# Single changes to a nanobody against ParE

The target was the plasmid stabilization system protein ParE, and the binder was a 120-residue nanobody.

Target sequence: MYRISITAQAQAEADAAYAWMYEHISPIFAEKWYQQLFENIETLTRHPNRCPIASESHKFPVEIRELLYGRSKHSKHRILFTVADDVVQILYVRHTARDEEES

Starting design: QVQLQESGGGLVQAGGSLRLSCAASGSTSPIYLMGWYRQAPGKEREFVAGILEDGSRNYADSVKGRFTISRDNDTVYLQMNSLKPEDTAVYYCAALVDDPGDPSPDDVYWGQGTQVTVSS

The predicted pose of the binder on its target:
Amino acid sequence: MYRISITAQAQAEADAAYAWMYEHISPIFAEKWYQQLFENIETLTRHPNRCPIASESHKFPVEIRELLYGRSKHSKHRILFTVADDVVQILYVRHTARDEEES
Amino acid sequence: QVQLQESGGGLVQAGGSLRLSCAASGSTSPIYLMGWYRQAPGKEREFVAGILEDGSRNYADSVKGRFTISRDNDTVYLQMNSLKPEDTAVYYCAALVDDPGDPSPDDVYWGQGTQVTVSS
Repeated sequence: MYRISITAQAQAEADAAYAWMYEHISPIFAEKWYQQLFENIETLTRHPNRCPIASESHKFPVEIRELLYGRSKHSKHRILFTVADDVVQILYVRHTARDEEES
Repeated sequence: QVQLQESGGGLVQAGGSLRLSCAASGSTSPIYLMGWYRQAPGKEREFVAGILEDGSRNYADSVKGRFTISRDNDTVYLQMNSLKPEDTAVYYCAALVDDPGDPSPDDVYWGQGTQVTVSS
């Protein structure tokens, strides 16, 4: 099994998404979204290489994979991570609309 | 302005070994992630090996068991053993030099490359 390591950036992005949903959708939705986000991240402890290589992986020094997560169109996020030895390092939790704008 | 300088490339016979080095200079920030890519003539650049800030390593399947990446501060190494003609390529070092709390492809720097040629 793999060990999960979450970067400060990924944690900050998850917290920002939670705060936005808390204010603009509802506290109950935000709490469920946040809980299920980390449940999805935890699935990467098993077979993380099942996830496809991200299209922008070639822009990074390490190979980047993606896991899509979302409860609705407004809450769809890309969990971007790299796998090294027995570690899965979560680099980003980014809203899909943000990634579309950046790409 | 961060610059990456690769060294250690050259001509070697199949079955031989080479050790590539890549030193980063000009950065006042710690280098977060480092890795190696390679590009053979007429092919797309492909990932070879990467190393995280904690020393954890990842390898392309085609080099696993033959290549070893290692890191000492802002210098990354690629030990290449049991070289094959298919390993012939220009090898590029890459480094993400920004704050580890805000990794971005815009903060990745690339070296000029070093030629590795493996003769049969």

Every structure and outcome here was computed from a model of the interface, and none was measured. Residues are numbered sequentially along each chain, without an antibody numbering scheme.

The starting design sat around ParE's F60–E63 loop. Binder L33 in CDR1, framework Y37, and CDR3 residues A94, L96 and V108 gathered around target P61. Y37 also hydrogen-bonded to the backbone of target S57 and F60, while framework F47 and W110 flanked the site. CDR2 lay against the target's strands and the loop residue D85. Further along CDR3, P103 touched target Q9 and Y92, and P105 touched K59 and F60.

Each mutant was made from the baseline, the best design at that point, and compared with it.

## 1. L33E

L33E ranked far worse than the starting design. This CDR1 leucine had rested on target P61 and V62, and with glutamate the complex could not be placed reliably. Burying a charge against these nonpolar side chains would probably cost hydration with nothing in return.

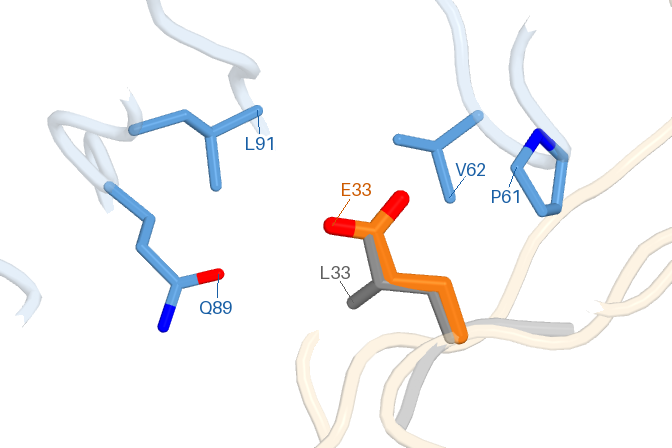
L33E laid onto the earlier pose near target P61, V62, Q89 and L91, with the old side chain gray, the new one orange and target residues blue. In every panel, a dashed line is a polar contact in that particular model; a bond that most other predictions lack is treated as absent in the text.

## 2. S56L

With S56L, the design ranked worse. The CDR2 serine had sat against target A84 and D85, and the mutant's binding position was uncertain. A bulky, nonpolar leucine may fit poorly beside the aspartate, where a small hydroxyl can stay hydrated.

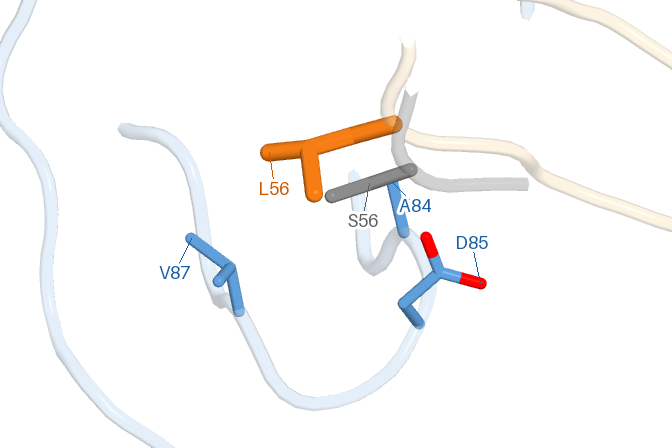
S56L with target A84, D85 and V87.

## 3. R57H

The R57H mutant ranked far worse. In CDR2, R57 had hydrogen-bonded through its backbone to target D85, and histidine left no dependable model of the complex. Those bonds do not require arginine, but its positive charge may have complemented D85, or its side chain may have supported the loop's shape.

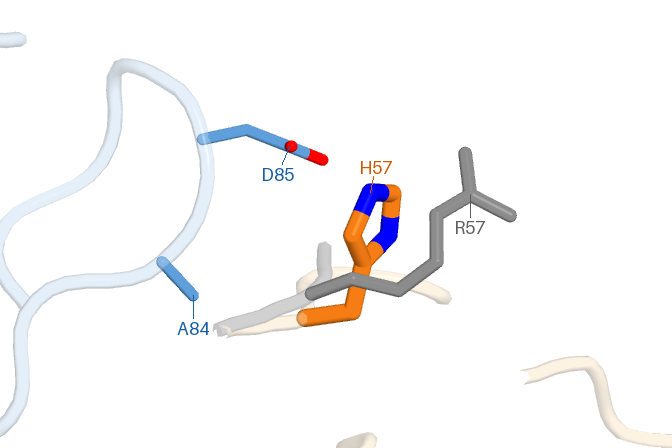
R57H laid onto the earlier pose, with target A84 and D85.

## 4. A95P

A95P ranked far worse, and the baseline stayed unchanged. A95, at the base of CDR3, had only grazed target P61, yet the mutant had no convincing docked arrangement. Proline restricts the backbone and removes its amide hydrogen, which could have displaced the neighbouring contact residues A94 and L96.

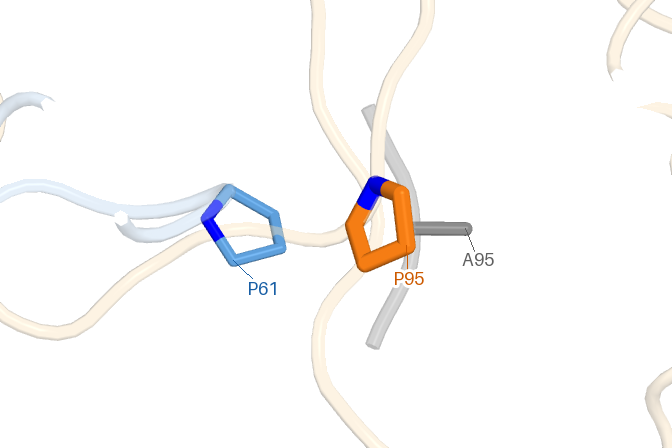
A95P laid onto the earlier pose, with target P61.

## 5. S104G

S104G ranked better and became the baseline. Neither serine nor glycine at this CDR3 position kept steady contact with ParE. Nearby, binder P103 lost its contact with target Q9, and P105 lost its contact with K59. These losses do not explain the gain, though glycine may have let the loop adopt a less strained shape.

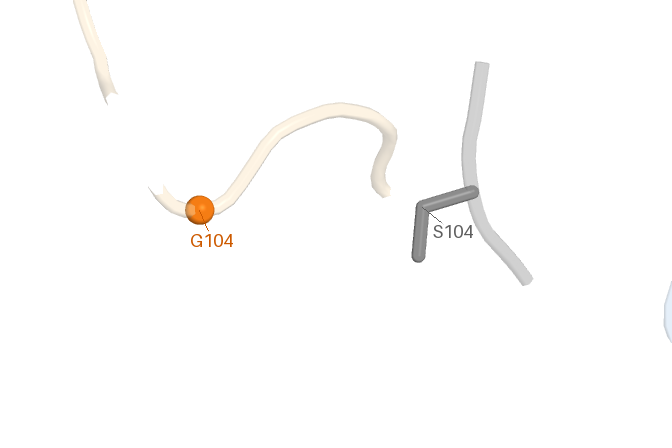
S104G, with the old binder laid onto the new pose and no target residue close enough to draw.

## 6. L33Q

Against the new baseline, L33Q ranked far worse. Glutamine still lay on target P61 and V62, and binder N58 gained a hydrogen bond to the backbone of target V83. However, binder Y32 lost contact with target T7, and framework R45 lost its hydrogen bond to the backbone of target H58. Since a neutral amide also fared badly, charge alone seemed insufficient to explain L33E. This patch probably favored a nonpolar partner.

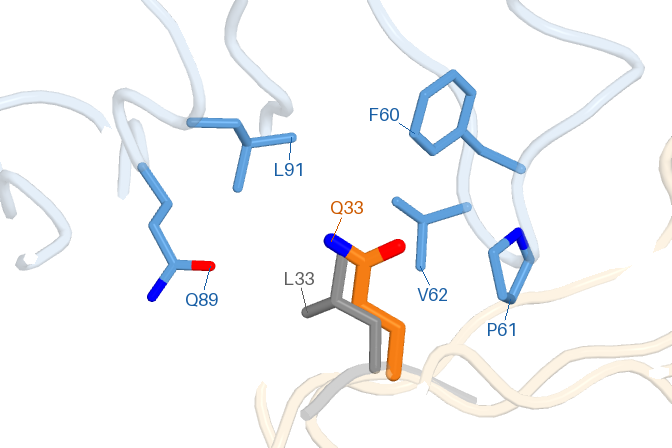
L33Q with target F60, P61, V62, Q89 and L91.

## 7. L52V

Shortening a CDR2 side chain with L52V gave a mutant that ranked far worse. Leucine had reached target T82, A84 and Q89 on the strands, whereas the valine mutant could not be positioned with confidence. Valine is also nonpolar, so the likely difference was reach and shape.

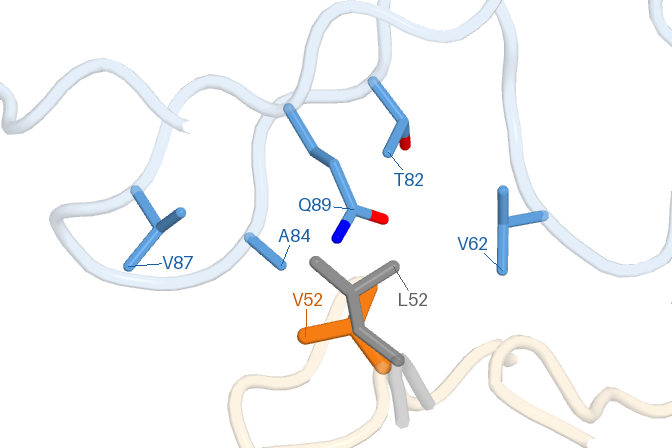
L52V with target V62, T82, A84, V87 and Q89.

## 8. Y32L

Y32L ranked better and was carried forward with S104G. The CDR1 tyrosine had lain against target T7 and L91, while leucine made no lasting contact. Binder P103 regained its contact with target Q9. Removing the large ring may have let the loops settle more comfortably, although the contacts did not establish this.

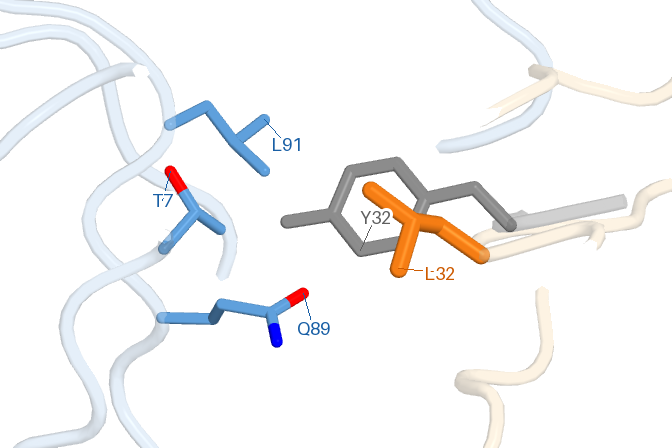
Y32L with target T7, Q89 and L91.

## 9. P105A

The design ranked better with P105A, which joined S104G and Y32L in the baseline. In the preceding baseline's model, this CDR3 proline touched target K59 and F60, but alanine stayed clear of the target. As with S104G, greater backbone freedom was a possible reason for a gain that the contacts did not account for.

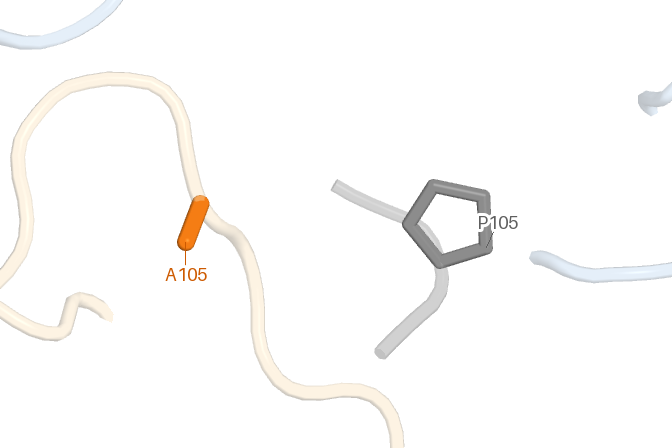
P105A, with the old binder laid onto the new pose and no target residue close enough to draw.

## 10. D106L

D106L ranked far worse. The CDR3 aspartate had no steady partner on ParE, while leucine reached target Q9 and Y92. The added packing did not translate into stronger predicted binding. Aspartate may have helped shape the loop or keep it facing solvent.

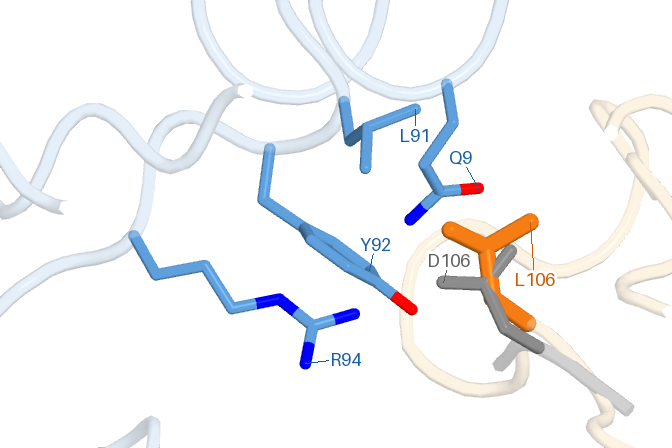
D106L with target Q9, L91, Y92 and R94.

## 11. P103N

P103N ranked about level with the baseline and was not kept. Proline had been brushing target Q9, and asparagine brushed R94 instead, while binder L52 picked up target V87. This part of CDR3 appeared peripheral enough to accept either a rigid ring or a polar amide.

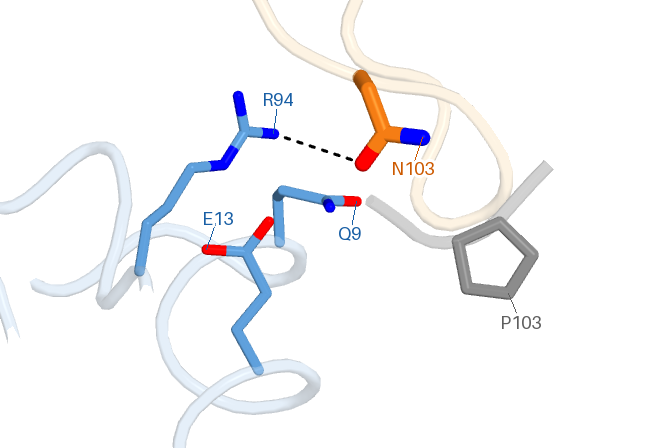
P103N, with the old binder laid onto the new pose, near target Q9, E13 and R94.

## 12. R57T

The R57T mutant ranked worse, even though threonine preserved the backbone hydrogen bonding to target D85. The contacts therefore did not explain the drop. Together with R57H, it suggested that arginine's length or positive charge mattered beside this acidic residue.

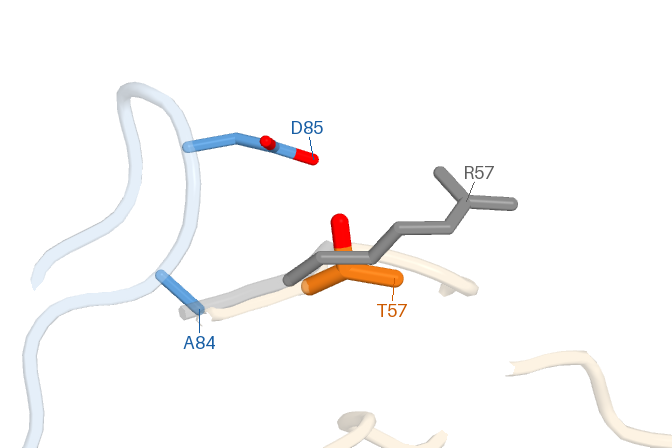
R57T with target A84 and D85.

## 13. L33Y

L33Y ranked far worse. In this baseline, leucine contacted target L91 as well as P61 and V62, and tyrosine gave no trustworthy binding geometry. Its ring and hydroxyl were probably too large or too polar for the space. With glutamate and glutamine also disfavored, the site appeared to call for a compact, nonpolar side chain.

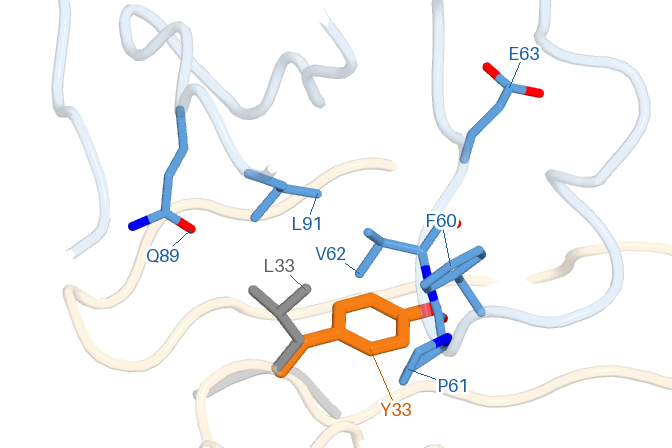
L33Y laid onto the earlier pose, with target F60, P61, V62, E63, Q89 and L91.

## 14. L52G

Removing the side chain with L52G left the design ranking far worse. Leucine had covered target A84 and Q89, and glycine made no consistent contact. This agreed with L52V, suggesting that CDR2 needed leucine's length to reach the strands.

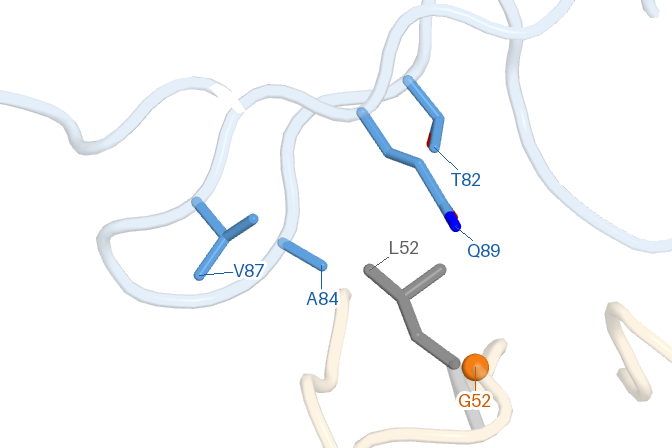
L52G with target T82, A84, V87 and Q89.

## 15. G55K

G55K made no appreciable difference to the ranking, so glycine stayed. Both residues only skimmed target D85 from CDR2. Lysine formed no salt bridge despite the nearby acid, perhaps because it pointed into solvent.

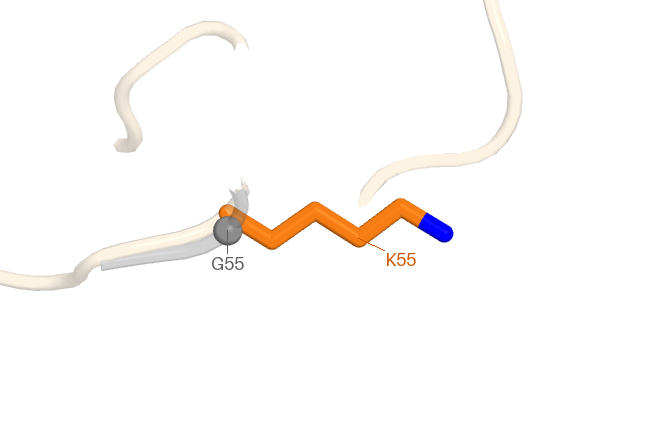
G55K, with no target residue close enough to draw.

## 16. D106F

D106F ranked worse and was dropped. Where aspartate had stayed off the target, phenylalanine lay against T7, Q9, L91 and Y92. Binder L52 traded target Q89 for V87, and L96 gained target F60 while V108 lost it. As with D106L, new hydrophobic contacts apparently did not make up for losing the aspartate.

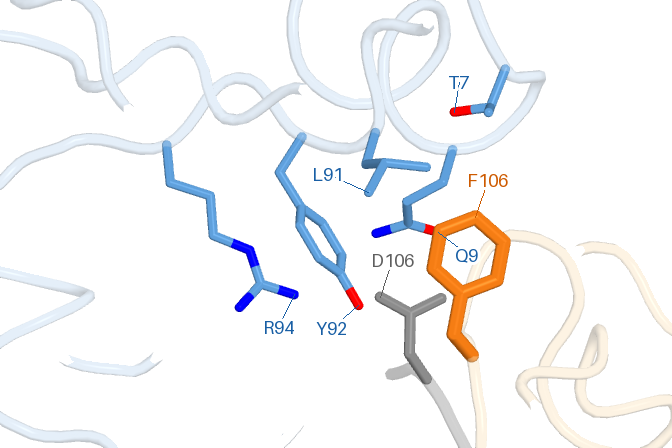
D106F with target T7, Q9, L91, Y92 and R94.

## The final design

The best design carried Y32L+S104G+P105A and ranked far better than the start, with a confidently predicted interface.

Final sequence: QVQLQESGGGLVQAGGSLRLSCAASGSTSPILLMGWYRQAPGKEREFVAGILEDGSRNYADSVKGRFTISRDNDTVYLQMNSLKPEDTAVYYCAALVDDPGDPGADDVYWGQGTQVTVSS

It retained the contacts around target P61 and D85, and its model also showed a salt bridge between binder D54 and target R3. None of the substituted side chains made steady contact with ParE, so their benefit was probably indirect.

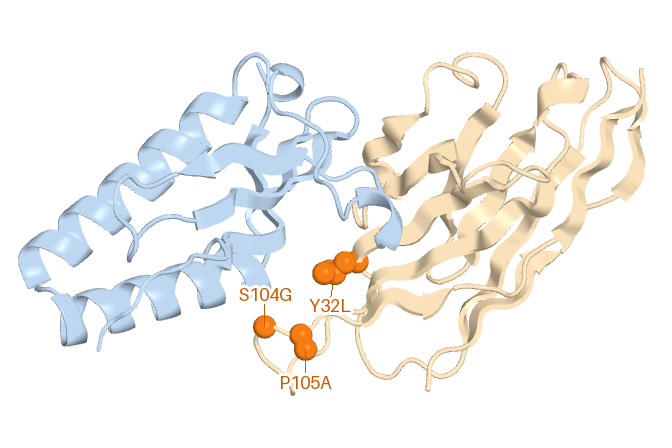
The final complex, with the target pale blue, the binder pale orange and the side chains that differ from the start as orange spheres.

## What ParE wants from a binder

The predictions favored a close, nonpolar fit around target F60, P61 and V62. Leucine at binder position 33 was preferred to charged, polar and aromatic replacements. Binder Y37, F47, A94, L96, V108 and W110 completed this surface, with Y37 hydrogen-bonding to the target backbone, although none of them was varied.

Along the strands and target D85, the predictions favored leucine at binder position 52 to reach A84 and Q89, a small serine over leucine at 56, and arginine at 57, whose backbone paired with D85. Positions 55 and 103 tolerated the replacements tried.

At the edges, the modelled gains came from leucine in place of tyrosine at 32 and small, flexible residues at 104 and 105. The predictions argued against shortening L52, putting proline at 95, or replacing D106 with a large hydrophobic residue, even when that added contacts with ParE.